The target is the UPF0102 protein CODIS_00140, from Gammaproteobacteria.

Target sequence: MIAKHLEYGQQAEQQALDFLQSRGLRLQERNFRCKTGEIDLVMRDAGTLVFVEVRFRQSNDFGRALETVTASKQRKLLATANRYIQMKRIDSACRFDIVALNGSGSTPMEWIKNAIQIAW

Starting minibinder: QKKLTKEELKNIGTSLQLRMDPYINSGDLKSKAKKLKKAFKKFIKKQDKKTLKELIEAFEEFFKEVKKNKKIPSFIVKFLEKVLKKLKKLLQ

This is the structural model for those sequences.
């Protein structure tokens, strides 16, 4: 049971990666982790570095295609992305995208570009 | 030079925030950052020459404060400089 849930999450991440690659994005890194959190995928869309959060909702998301990322999760994602930028000395434009997968099949994948706005 | 789309301008804004957020914590830098944010939002919405000039002016004030802060890594300062040059090019 637990192993199956982990397997679904890894399959969702792989499906999101395959989808984004089919749209012309190139993979830079997977599962970047640091003390502040983790980023599922780091991709390139031409010259723009794209931090991707992959969300998987199994069959219980009737009528709700995508929930917004909570403020706490956003803070963790932003802190982790900042560490990535510092460590890799990234000098290009960056953005955050969300790829949401639903197990229902009616809207199997939704890609929201620039899904997270950072307040100054 | 081509105009920037709203999406491209939002990406630039996110890129600036990601790099500067750890350093914007007090004083003149924080004040100038707030002005810059407002100028960015206004330019993204209107995308006219007046708001672009206002954005560049706010960016220059912000960049002056950034250069005073020796804790900010040089690669971040260079990125900000590239952004400012790109915005100034849009006026030409």
């Amino acid at each position: 049971m637990i192993a199956k849930h982990l397997e679904y999450g890894q399959q969702a991440e792989q499906q999101a990666l395959d989808f984004l690659q089919s749209r012309g994005l190139r993979l830079q890194e997977r599962n970047f982790r640091c003390k502040t959190g983790e980023i599922d995928l780091v991709m390139r869309d031409a010259g723009t570095l794209v931090f991707v959060e992959v969300r998987f909702r199994q069959s219980n998301d009737f009528g709700r295609a995508l929930e917004t990322v909570t403020a706490s999760k956003q803070r963790k994602l932003l802190a982790t992305a900042n560490r990535y930028i510092q460590m890799k000395r990234i000098d290009s434009a960056c953005r955050f995208d969300i790829v949401a997968l639903n197990g229902s099949g009616s809207t199997p994948m939704e890609w929201i570009k620039n899904a997270i706005q950072i307040a100054w | 030079q081509k105009k920037l789309t709203k999406e491209e301008l939002k990406n630039i804004g996110t890129s600036l925030q990601l790099r500067m957020d750890p350093y914007i914590n007090s004083g003149d830098l924080k004040s100038k950052a707030k002005k810059l944010k407002k100028a960015f939002k206004k330019f993204i919405k209107k995308q006219d020459k007046k708001t672009l000039k206002e954005l560049i002016e706010a960016f220059e004030e912000f960049f002056k404060e950034v250069k005073k802060n020796k804790k900010i890594p040089s690669f971040i300062v260079k990125f900000l400089e590239k952004v400012l040059k790109k915005l100034k090019k849009l006026l030409q």

Every structure and effect on binding here is a computational prediction, not a measurement.

Which way does Asn11Thr + Leu18Tyr + Phe62Thr + Phe75Leu shift affinity for the target? Sharply downward, the prediction says. In the starting design, our first template, Leu18 on the binder's first helix nestles against the target's Phe51, Leu78, Ile85 and Phe96. Binder Asn11 hydrogen-bonds to target Asn114, binder Phe75 rests on target Ile85, Gln86 and Arg89, and binder Phe62 makes no lasting contact. The candidate cannot be placed reliably on the target. Tyrosine may be too bulky for the hydrophobic pocket, but no single substitution can be blamed.

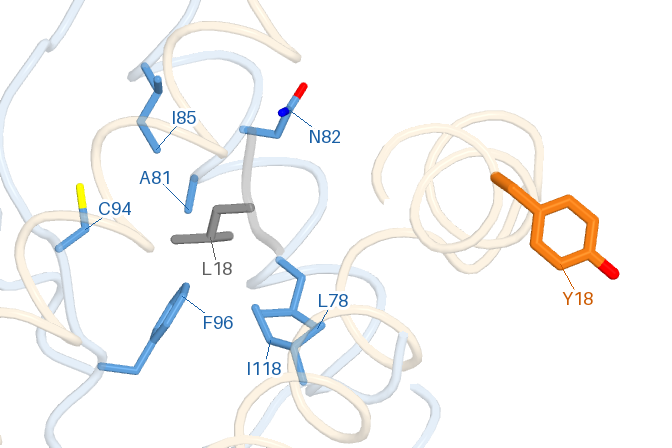
Leu18Tyr overlaid on the earlier pose near target Phe96, Leu78 and Ile85, with the old side chain gray, the new one orange and target residues blue. These views use one predicted model apiece and draw its polar contacts as dashes; only those that persist from model to model count as bonds in the text.

Does Gln17Ile make the binder stick better? No, predicted binding stays roughly where it was. This first-helix glutamine hydrogen-bonds to the backbone of target Ile118. Isoleucine cannot, but it still leans on the target's Ile118 and Trp120, so hydrophobic contact may make up the difference. The template stays.

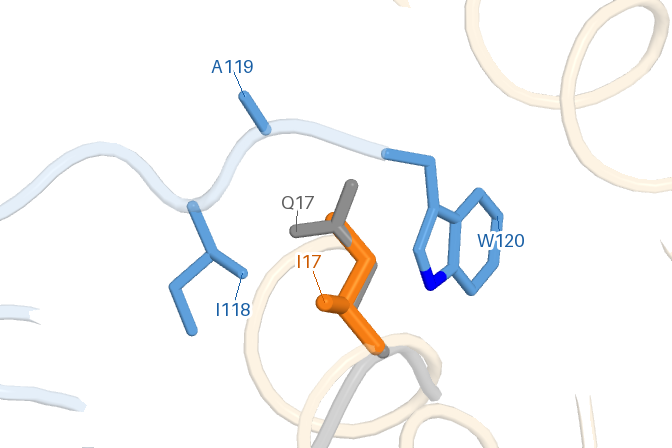
Gln17Ile beside target Ile118, Ala119 and Trp120.

Should we expect Ile24Leu to leave binding intact, or change it? Leave it intact, by the prediction. Ile24, in the loop after the first helix, touches target Trp120, and leucine lets go. Meanwhile binder Thr14 picks up target Ile118. The loop contact seems dispensable, and the template is unchanged.

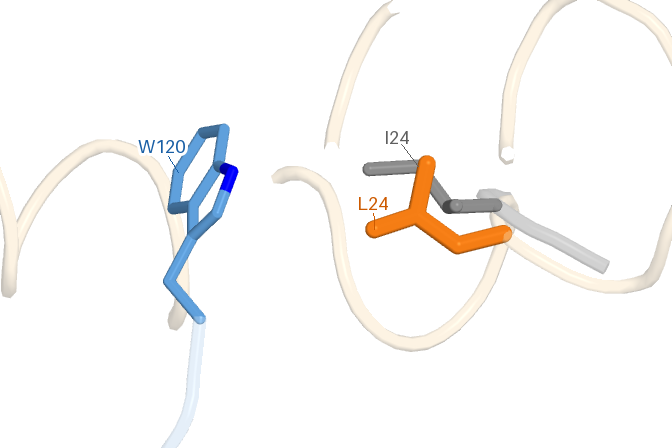
Ile24Leu near target Trp120.

What does Leu18Ile do to target engagement? It is predicted to make it far stronger. Isoleucine keeps leucine's contacts with target Phe51, Leu78, Ile85 and Phe96 and adds packing against Ala81 and Asn82. The two side chains are the same size, but isoleucine branches closer to the backbone, a shape that apparently suits this pocket better. This candidate becomes the template.

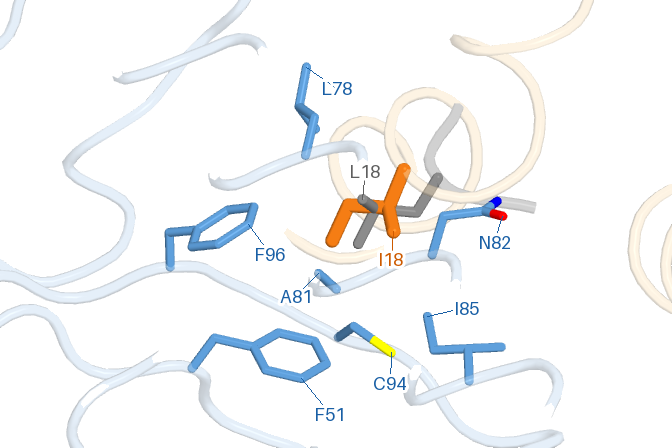
Leu18Ile among target Phe51, Leu78, Ala81, Asn82, Ile85 and Phe96.

Does Phe75His strengthen binding? No, predicted binding gets weaker. Phe75, on the binder's fourth helix, lies against target Gln86, which histidine only grazes. A smaller, more polar ring probably covers this target helix less well, so phenylalanine stays.

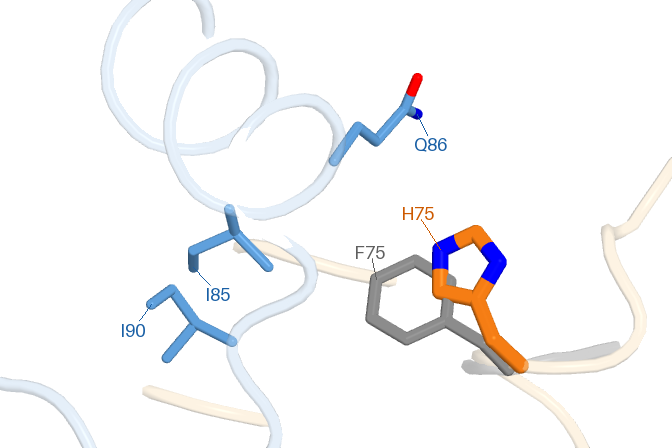
Phe75His near target Ile85, Gln86 and Ile90.

Where does Phe79Tyr take affinity? In neither direction; predicted affinity holds. One turn further along the fourth helix, either ring rests on Asp91 in a target loop. The added hydroxyl appears to find no partner, and the template is kept.

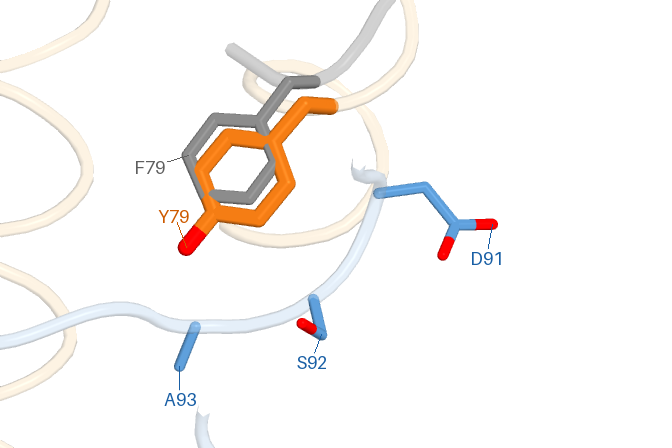
Phe79Tyr beside target Asp91, Ser92 and Ala93.

Does the binder hold on better with Ile12Leu + Leu16Ile? Yes, predicted binding improves. Both sit on the first helix. Position 12 has no regular contact either way, while Ile16 settles against target Trp120, which leucine only brushed. That closer hydrophobic fit is a plausible cause, although the substitutions are not tested separately. Both enter the template.

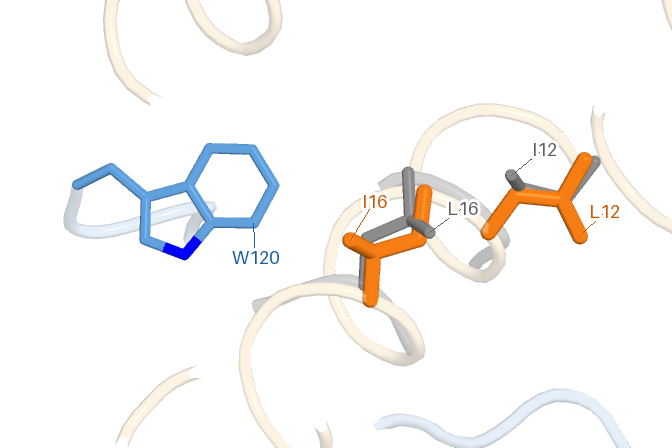
Leu16Ile and Ile12Leu, with target Trp120.

Will Asn11Phe + Phe75Ala change binding? Yes, for the worse, according to the prediction. On the first helix, Phe11 lies against target Arg95 and Asn114 but cannot form asparagine's hydrogen bond to Asn114. Ala75 is too short to reach target Ile85, Gln86 and Arg89. Either loss could matter, and neither substitution is kept.

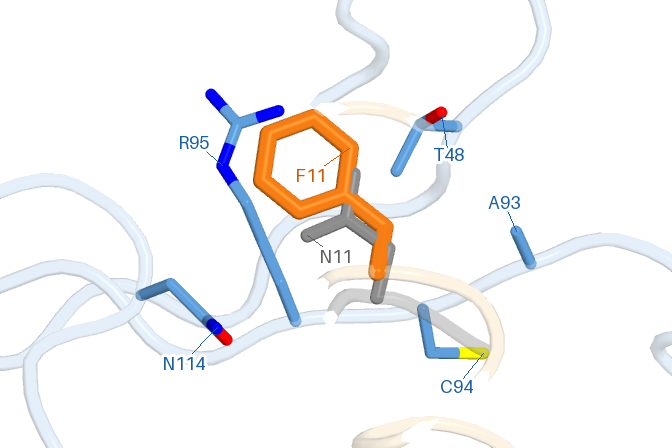
Asn11Phe near target Cys94, Arg95 and Asn114.

What follows for engagement from Lys37Gln? Stronger engagement is predicted. Lys37, on the second helix, simply rests on target Trp120. Glutamine keeps that contact and hydrogen-bonds to the backbone of target Ile118 and Trp120. Its amide can both donate and accept hydrogen bonds, which likely suits this exposed end of the target chain. Nearby, binder Met20, Asp21 and Lys34 gain contact with the tryptophan as Ile16 and Leu36 lose it. Gln37 joins the template.

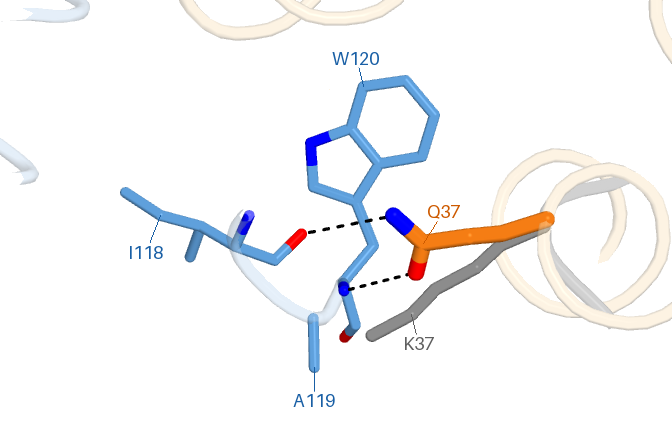
Lys37Gln beside target Ile118, Ala119 and Trp120.

Is binding any stronger with Phe79Pro? No, it is predicted to weaken. The ring's contact with target Asp91 disappears. Proline also lacks the backbone NH that a helix relies on, so it may distort the fourth helix. Phe79 remains.

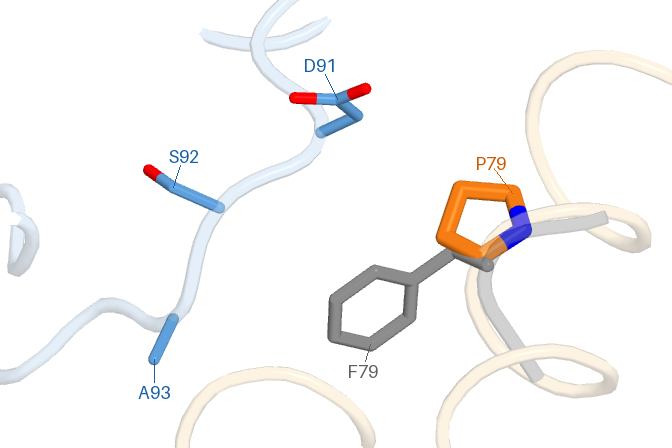
Phe79Pro near target Asp91, Ser92 and Ala93.

In which direction does Thr14Ser + Gln17Met + Pro22Gln + Phe75Met move affinity? Upward; predicted affinity rises. Along the first helix, Ser14 keeps threonine's hydrogen bond to target Asn114. Met17 gives up the bond to target Ile118's backbone but extends its packing to Ile116 and Gln117. Gln22 hydrogen-bonds to target Asn82, which proline only touched. On the fourth helix, Met75 keeps target Gln86 and Arg89 and reaches Ile85 too.

Binder Ser15 also gains a backbone-to-backbone hydrogen bond with target Cys94, while binder Ile18 shifts from target Leu78 toward Cys94 and Arg95. Flexible methionines may mold well to this surface, but the credit belongs to the whole set, which is carried forward.

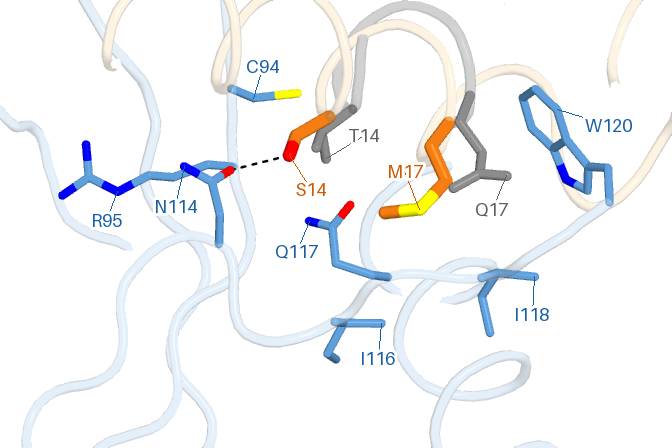
Gln17Met and Thr14Ser near target Arg95, Asn114, Ile116, Ile118 and Trp120.

Does Asn11Phe + Ile76Tyr give a tighter grip? No, predicted binding is worse. Fourth-helix Ile76 hardly meets the target, whereas tyrosine hydrogen-bonds to target Asn82 and packs against Ile85 and Gln86. But Phe11 again forfeits the hydrogen bond to target Asn114. Binder Glu7 also loses its salt bridge to target Arg95, and binder Ser15 its backbone pairing with target Cys94. These polar losses may outweigh the new contacts, and the template stands.

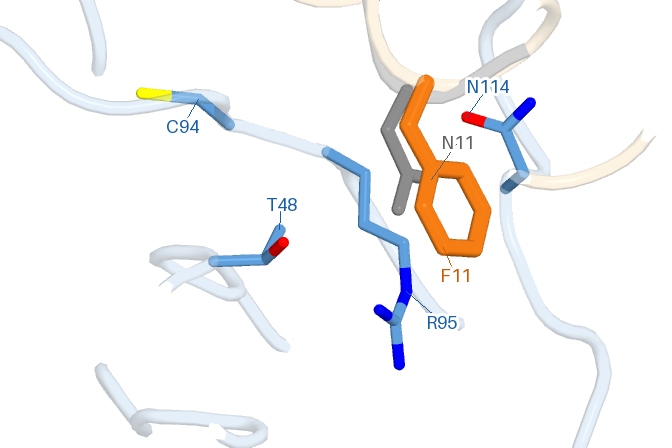
Asn11Phe beside target Thr48, Cys94, Arg95 and Asn114.

Should Lys34Ala alter binding? No, it is predicted to leave it intact. This second-helix lysine lies against target Trp120, which alanine scarcely reaches. With other binder residues surrounding the tryptophan, the lysine is probably redundant. The template does not change.

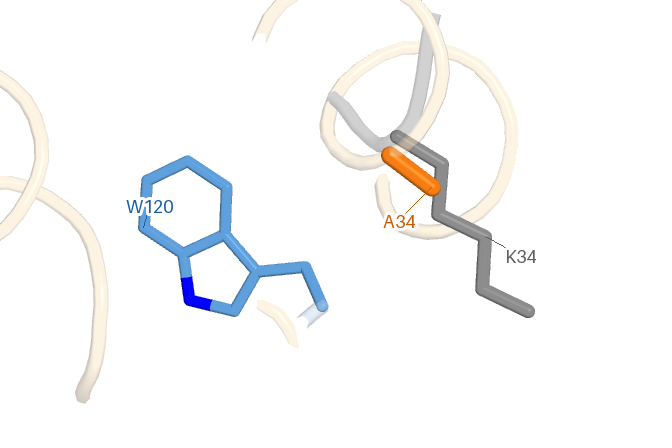
Lys34Ala near target Trp120.

How does engagement respond to Asn11Tyr + Tyr23Val? It is predicted to become far weaker. Tyr11 trades the hydrogen bond to target Asn114 for packing on Asn114 and Arg95. Val23, at the end of the first helix, loses tyrosine's faint touch on target Asn82 and Gln86. Again, binder Glu7's salt bridge to Arg95 and binder Ser15's backbone pairing with target Cys94 vanish. A ring at position 11 may crowd this strand, though Val23 could contribute. Both are dropped.

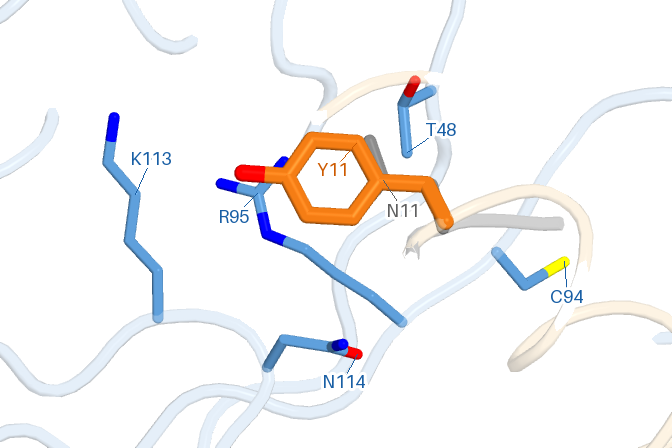
Asn11Tyr among target Cys94, Arg95, Lys113 and Asn114.

Does Ser15Gly + Gly27Lys tighten binding? No, predicted binding stays about the same. Glycine loses the serine hydroxyl's hydrogen bond to target Cys94 but keeps the backbone pairing, and binder Asn11 gains its own backbone bond to Cys94. Loop position 27 stays clear of the target. Backbone contact may be enough here, and the template is retained.

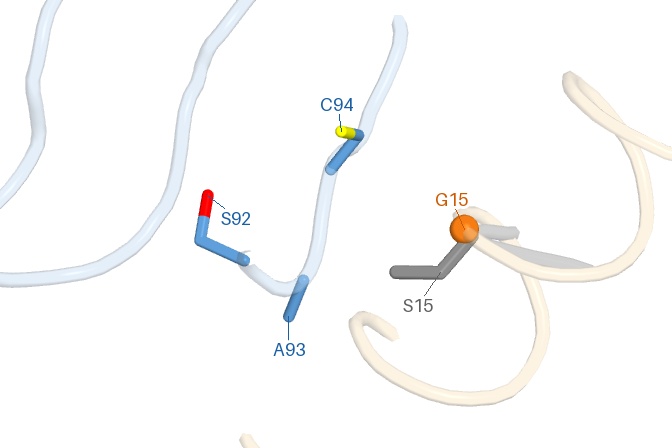
Ser15Gly beside target Ser92, Ala93 and Cys94.

Which way does Glu7Asp + Ile24Val + Lys34Gln + Gln37Ala push affinity? Neither way; it is predicted to be about unchanged. The shorter Asp7, on the first helix, loses salt bridges to target Arg95 and Lys113 but also escapes the like charge of target Asp45. Val24 still touches target Trp120. Ala37 surrenders glutamine's bonds to the target backbone, while Gln34 forms one to Trp120's backbone. Gains and losses may cancel, and the template stays.

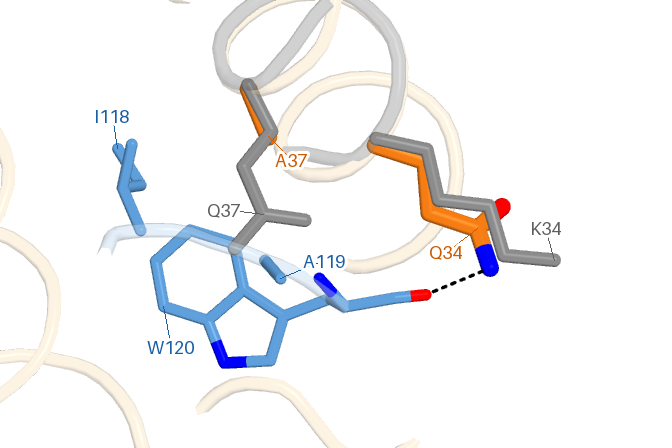
Gln37Ala and Lys34Gln near target Ile118, Ala119 and Trp120.

The best design overall carries Ile12Leu + Thr14Ser + Leu16Ile + Gln17Met + Leu18Ile + Pro22Gln + Lys37Gln + Phe75Met. It is predicted to bind far better than the starting design, with a confidently modelled interface.

Final sequence: QKKLTKEELKNLGSSIMIRMDQYINSGDLKSKAKKLQKAFKKFIKKQDKKTLKELIEAFEEFFKEVKKNKKIPSMIVKFLEKVLKKLKKLLQ

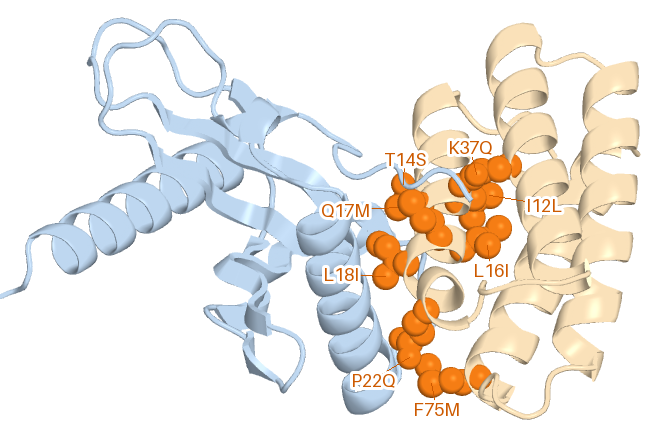
The final complex, with the target pale blue, the binder pale orange and side chains that differ from the start as orange spheres.

So what does this target want? The predictions favor a first helix that carries most of the interface, with a compact, branched isoleucine at binder position 18, the clearest single gain. Small polar side chains at binder positions 11 and 14 serve target Asn114, while binder position 15 pairs backbones with target Cys94 and binder Arg19 bonds to the backbone of target Ile90 and Ser92. Around the target's Ile118 and Trp120, the predictions favor hydrophobic cover, such as binder Met17 and Met20, plus a second-helix glutamine that reaches the backbone, at position 37 or perhaps 34. On the fourth helix, they favor methionine or phenylalanine at 75 and an aromatic ring at 79, with binder Lys82 pairing with target Asp91.

The predictions disfavor histidine at binder position 75 and proline at 79. Aromatic rings at 11, tyrosine at 18 and alanine at 75 also look best avoided, though each appears only alongside other substitutions.